# Side-chain replacements in a minibinder against a Leptospira carrier domain

The chemical problem at this site was to cover exposed hydrophobic side chains while accommodating the charged ones around them. Methionine, isoleucine, leucine and proline lay close to several glutamates, a lysine and an arginine. The target was a carrier domain-containing protein from Leptospira, possibly just one domain of it, and the binder was a helical miniprotein of 90 residues.

Target sequence: MEDKVKQIMAKVFAVDISQITEAIAPGKLKAWDSIRHMKMILALEEEFGIEFEPEEIGQMLNLKLVLNILSEKV

Starting binder: MSEEEVEEEIEALIRAAPVLRREARRLLEKSEGESEESREARRKLKSQVDFFFEFAHEARKEDDPDKERMIIKMIRLYGRIRERLLELRQ

Backbone model:
């Protein structure tokens, strides 16, 4: 799961997968703006066959949170 | 949804965003003396409203093919934010 999530994030943010670390966040990684955040959400929903709740969308603010929220829904 | 409908929804979100930010800020400012649970809920609401505000302004400029799908999700977020504001005002 983690490797697929990193691949999706790297593709959406247009960065090398090595840059997808626990340190990235909106405002820390320039590519992680509000538009790219929503593209990440859509890509994760498609990949894992799920739908995030509105509350969850705003909480997925680093790799750990993305993985934790996703793991609760798969 | 047509392209015209998508643009109309974006403009509506842009008009709504400042109102939501003001209400969320007021609720957080009024949280003195509330439980830590209540204060955290208000902080989370404020964060969602700030994200909503940023997205609404960026979406006008975006020509991404996923724009309609993103707008639909943001309409749902708008509805949930309004529900939370009403709940916390009580």
């Amino acid at each position: 799961m983690e490797d697929k999530v990193k691949q999706i994030m790297a593709k959406v943010f247009a960065v090398d997968i090595s840059q997808i670390t626990e340190a990235i966040a909106p405002g820390k990684l320039k590519a992680w703006d509000s538009i790219r955040h929503m593209k990440m959400i859509l890509a994760l929903e498609e990949e894992f066959g799920i739908e995030f709740e509105p509350e969850e969308i705003g909480q997925m603010l680093n790799l750990k949170l993305v993985l934790n929220i996703l793991s609760e829904k798969v | 949804m047509s392209e015209e409908e998508v643009e109309e929804e974006i403009e509506a979100l842009i008009r709504a965003a400042p109102v939501l930010r003001r209400e969320a800020r007021r609720l957080l400012e009024k949280s003195e003396g509330e439980s830590e649970e209540s204060r955290e809920a208000r902080r989370k609401l404020k964060s969602q409203v700030d994200f909503f505000f940023e997205f609404a302004h960026e979406a006008r400029k975006e020509d991404d093919p996923d724009k309609e799908r993103m707008i639909i999700k943001m309409i749902r977020l708008y509805g949930r934010i309004r529900e939370r504001l009403l709940e916390l005002r009580q």

All structures and outcomes here were computed, and none was checked by experiment.

The starting binder used its second and third helices and the loop between them. Its Phe51, Phe55, Met70 and Met74 gathered around target Met38, while charged side chains formed salt bridges farther out. Each variant was made from, and compared with, the best design so far, called the reference.

## E62H

E62H was predicted to leave binding about the same. Binder Glu62, in the loop, lay against target Ile35, and histidine kept that contact, which apparently did not require an acid. Elsewhere, binder Gln48 gained a hydrogen bond to the backbone of target Glu55, without evident benefit. Glu62 was retained.

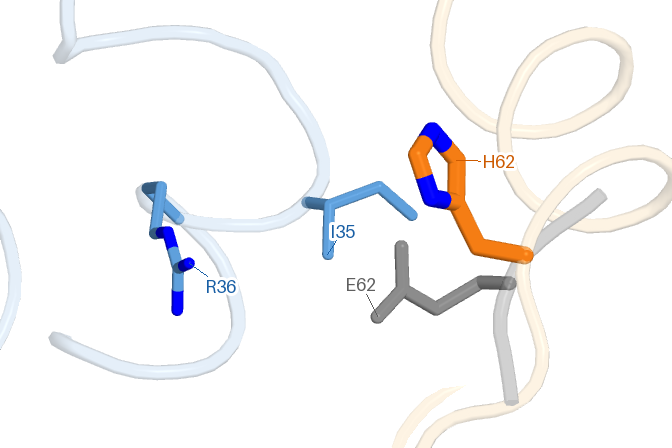
E62H beside target Ile35 and Arg36, with the old side chain in gray, the new one in orange and target residues in blue. In every panel, a dashed line is a polar contact in that particular model; some don't hold up in repeat predictions, and the text doesn't count them.

## K73Y

With K73Y, the binder was far less likely to bind, by the model. Lys73, on helix 3, had rested against target Met38, Ile41 and Leu42 and formed a salt bridge with Glu45. Lysine suits such a boundary because it has a flexible hydrocarbon stem and a charged tip. The tyrosine variant could not be placed reliably on the target, perhaps because a rigid, neutral ring could not do both jobs. Lys73 stayed.

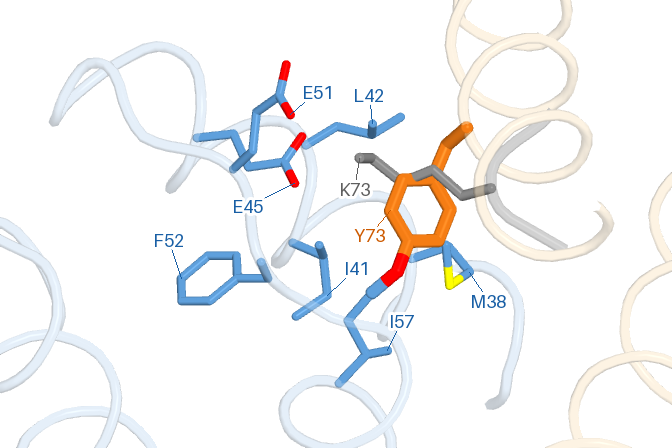
K73Y with nearby target residues, including Met38, Ile41, Leu42 and Glu45.

## K44R

Predicted binding hardly moved with K44R. This helix 2 position kept its positive charge, and neither side chain made a lasting contact with the target. The replacement was not adopted.

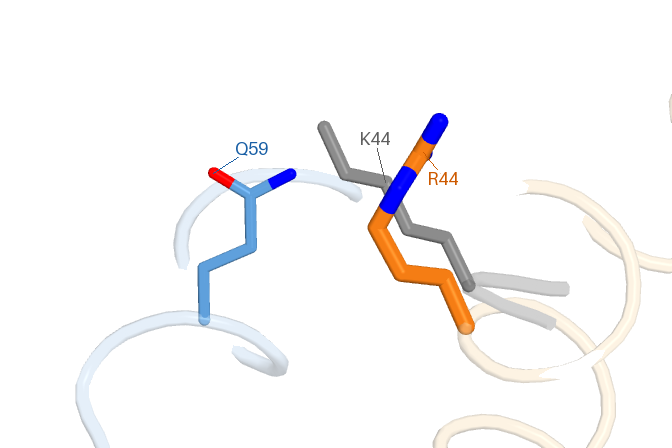
K44R near target Gln59.

## E40D

E40D likewise made no appreciable difference to predicted binding. It shortened an acidic side chain on helix 2 that was clear of the target before and after, so Glu40 remained.

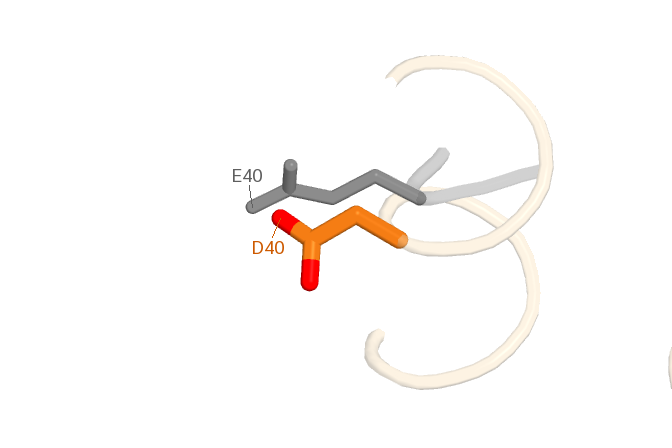
E40D, with no target residue close enough to be drawn.

## L77M

The model found L77M about as likely to bind as the reference. Leu77, on helix 3, sat against target Pro54, whereas methionine only grazed Pro54 and Gly58. The position seemed to tolerate a looser hydrophobic contact, but leucine was kept.

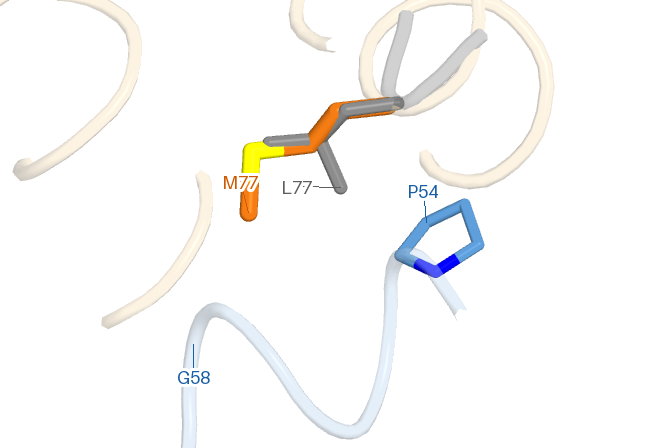
L77M beside target Pro54 and Gly58.

## R84N

R84N had little effect on predicted binding. Arg84, farther along helix 3, had no persistent target contact in this reference, and neither did asparagine. Removing the charge thus broke no established pair, and the replacement was set aside.

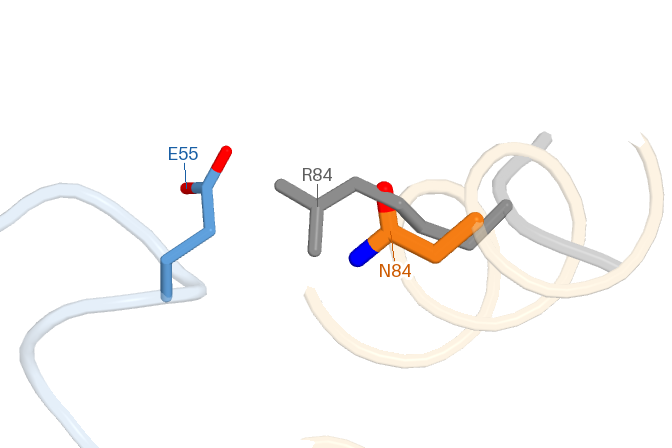
R84N near target Glu55.

## D66T

For D66T, predicted binding was essentially unchanged. Asp66, at the start of helix 3, formed a salt bridge with target Lys39 and touched Leu42; threonine kept only the Leu42 contact. Binder Glu62 now paired with Lys39, and Met70 reached Lys39 and Leu42, which may have compensated. Asp66 was retained.

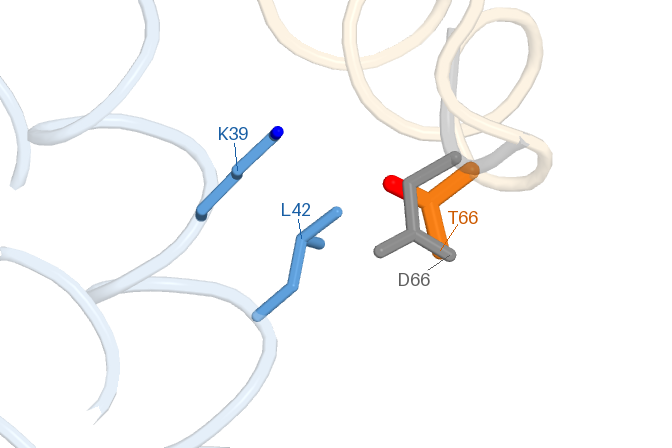
D66T beside target Lys39 and Leu42.

## F55E

F55E was predicted to diminish binding sharply. The ring of Phe55, on helix 2, had covered target Ser34, Ile35 and Met38. With glutamate, the model found no dependable binding arrangement. A plausible reason is that a carboxylate is costly to strip of water, and this largely nonpolar patch offered little in return. The variant was dropped.

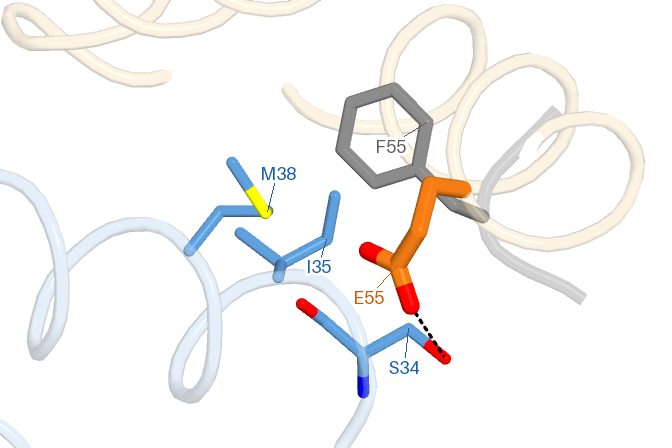
F55E facing target Ser34, Ile35 and Met38.

## F51Y

F51Y was predicted to strengthen binding. Phe51, on helix 2, contacted target Ser34, His37 and Met38. Tyrosine preserved these contacts, reached Ile57 and hydrogen-bonded to the Ser34 backbone. The site apparently had room for a hydroxyl on the ring and could supply a polar partner for it. In addition, binder Gln48 engaged target Glu55, and binder Met70 touched target Lys39. This variant became the reference.

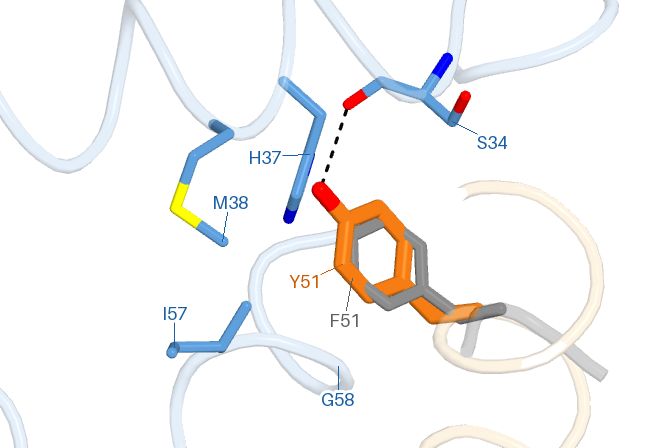
F51Y among target Ser34, His37, Met38, Ile57 and Gly58.

## Y51N

At the same position, Y51N was predicted to weaken binding greatly. Tyr51 had supplied both a backbone hydrogen bond and a broad surface against target Ser34, His37, Met38 and Ile57. With the much smaller asparagine, the binder's placement became uncertain. Since phenylalanine had been workable here, the missing ring was the likelier cause, and hydrogen-bonding ability alone seemed no substitute. Tyr51 stayed.

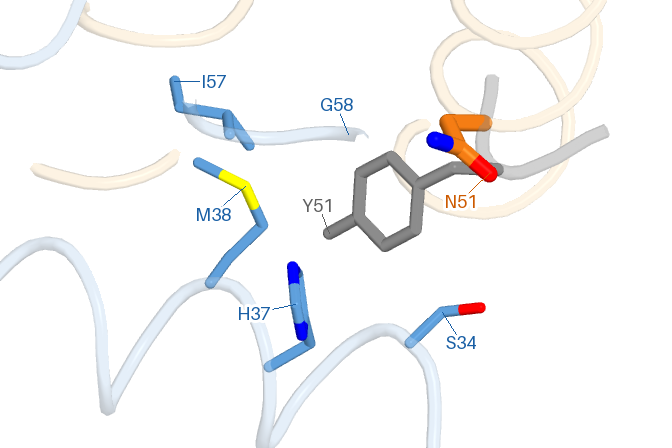
Y51N among target Ser34, His37, Met38, Ile57 and Gly58.

## G79P

G79P made the design much less likely to bind, by the model. Neither residue made steady contact with the target, but the position lay within helix 3, between the interface residues Leu77 and Arg80. Proline lacks the backbone NH needed for helical hydrogen bonding, so it may have distorted that helix. Contacts did shift: binder Phe55 lost target Ser34 and binder Asp66 lost target Leu42, while a few others formed. Glycine was kept.

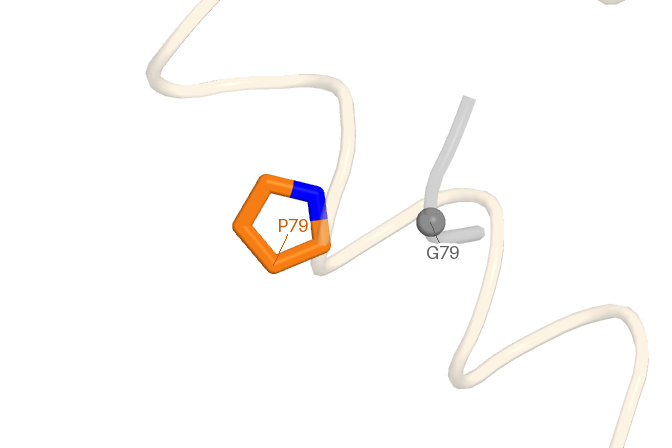
G79P, with no target residue near enough to be shown.

## Q48S

Q48S was predicted to boost binding. Gln48, on helix 2, had leaned on target Glu55 and hydrogen-bonded to its backbone. Serine instead bonded to the backbone at Pro54 and Gly58, and its small size may have let the helix settle more closely there.

Binder Lys44 now touched target Glu55, Tyr51 bonded to the backbone of target Met38, and Met70 reached target Ile35. On helix 3, Asp66 and Arg69 lost contact with target Leu42, and Lys73 with target Ile41. The new reference carried F51Y+Q48S.

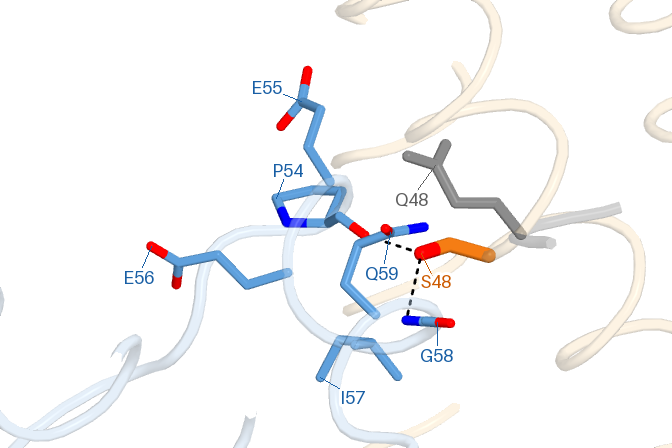
Q48S beside the target stretch from Pro54 to Gln59.

## A59W

A large drop in predicted binding followed A59W. Ala59, on helix 2, only brushed target Ile35, and tryptophan made fuller contact with it. However, binder Asp64 lost its close contact with target Lys39, Asp66 lost its salt bridge to that lysine, and Arg80 lost a hydrogen bond to the backbone of target Phe52. Although binder Ile81 gained target Pro54, the bulky indole probably nudged the partners out of a better fit. Ala59 remained.

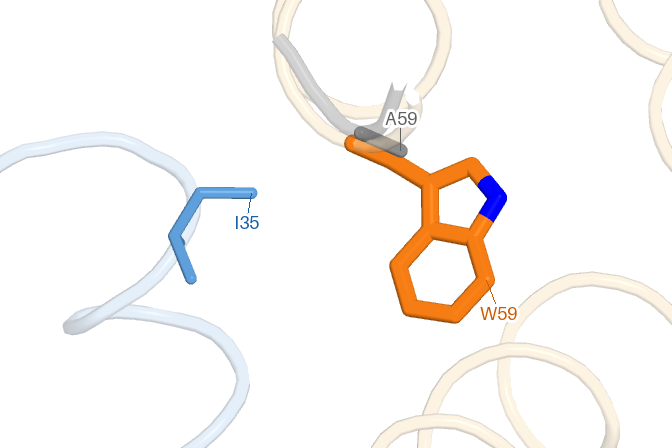
A59W beside target Ile35.

## L45N+D64Q

Together, L45N+D64Q were predicted to weaken binding substantially. On helix 2, Leu45 had lightly touched target Pro54 and Glu55, while asparagine lay against Glu55 and hydrogen-bonded to it. In the loop, Asp64 had formed salt bridges with target Arg36 and Lys39; neutral glutamine lost both and merely skimmed Lys39.

Binder Tyr51 also lost its backbone hydrogen bonds and its contact with target Ile57, while Lys73 and Arg80 found new acidic partners. Losing the loop's charge was a plausible cause, but neither replacement was tested alone. Both were discarded.

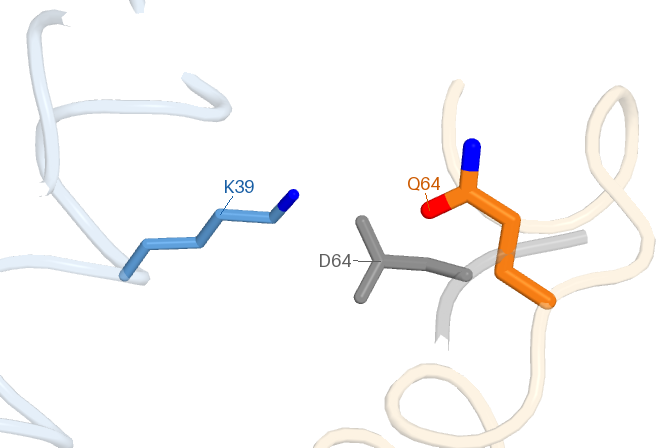
D64Q near target Lys39, with the old binder superimposed on the new pose.

## E62K

E62K was predicted to diminish binding. In this reference, binder Glu62 both touched target Ile35 and formed a salt bridge with Arg36. Lysine lost the bridge and kept only marginal contact with Ile35, and several contacts elsewhere loosened. Histidine had been tolerated earlier, when the bridge was absent, so the penalty may have come from breaking that pair, from putting a positive charge near Arg36, or both. Glu62 stayed.

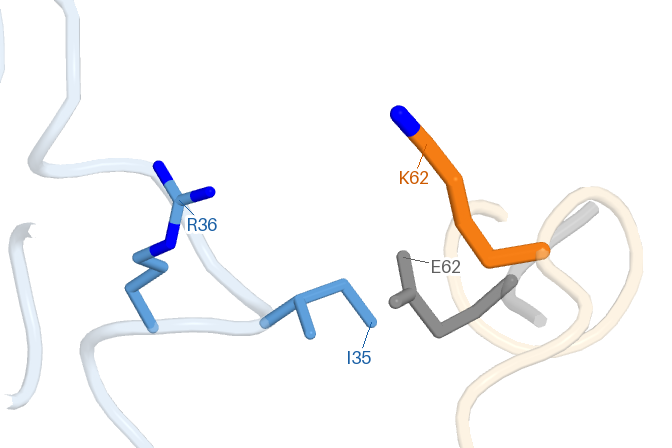
E62K beside target Ile35 and Arg36.

## F55Y+A56V

With F55Y+A56V, both on helix 2, the design was more likely to bind, by the model. Tyr55 still covered target Ile35 and Met38 but no longer touched Ser34. Position 56 had no steady target contact as alanine or valine.

Binder Tyr51 gained target Gly58 and Leu61 while giving up Ile57 and both backbone hydrogen bonds, so those bonds were apparently dispensable. The contacts did not clearly explain the gain, and neither replacement could be credited separately. Both were carried forward.

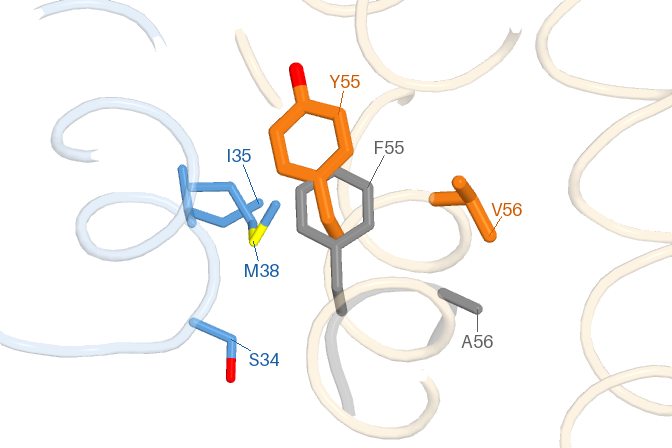
F55Y+A56V with target Ser34, Ile35 and Met38.

## What the predictions favored at this site

The best design overall carried Q48S+F51Y+F55Y+A56V. Its interface was modelled with confidence, and it was predicted to bind far better than the starting binder.

Final binder: MSEEEVEEEIEALIRAAPVLRREARRLLEKSEGESEESREARRKLKSSVDYFFEYVHEARKEDDPDKERMIIKMIRLYGRIRERLLELRQ

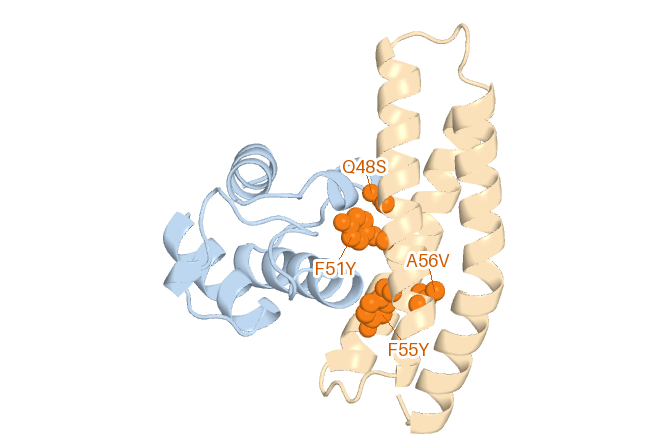
The whole final complex, with the target in pale blue, the binder in pale orange and side chains differing from the start as orange spheres.

The predictions favored aromatic rings at binder positions 51 and 55 over the target patch formed by Ile35, His37 and Met38, with Met70 and Met74 also covering Met38. Tyrosine was preferred at 51, and at 55 it appeared only alongside Val56. At 48, a small serine able to bond to the target backbone at Pro54 and Gly58 did better than glutamine.

Around this center, the preferred design matched the target's charges. Binder Glu62, Asp64 and Asp66 faced target Arg36 and Lys39, although Asp66 had proved replaceable. Binder Lys73 paired with target Glu45, while Arg69, Arg76, Arg80 and Arg84 met target Glu46, Glu51, Glu53 and Glu55. Binder positions 44 and 84 had seemed indifferent, but were varied before they joined the interface.

The models argued against trading either central ring for a smaller polar or charged side chain, and against tyrosine at 73, tryptophan at 59 or proline within helix 3. They also disfavored lysine at 62 and, less certainly, loss of the acid at 64.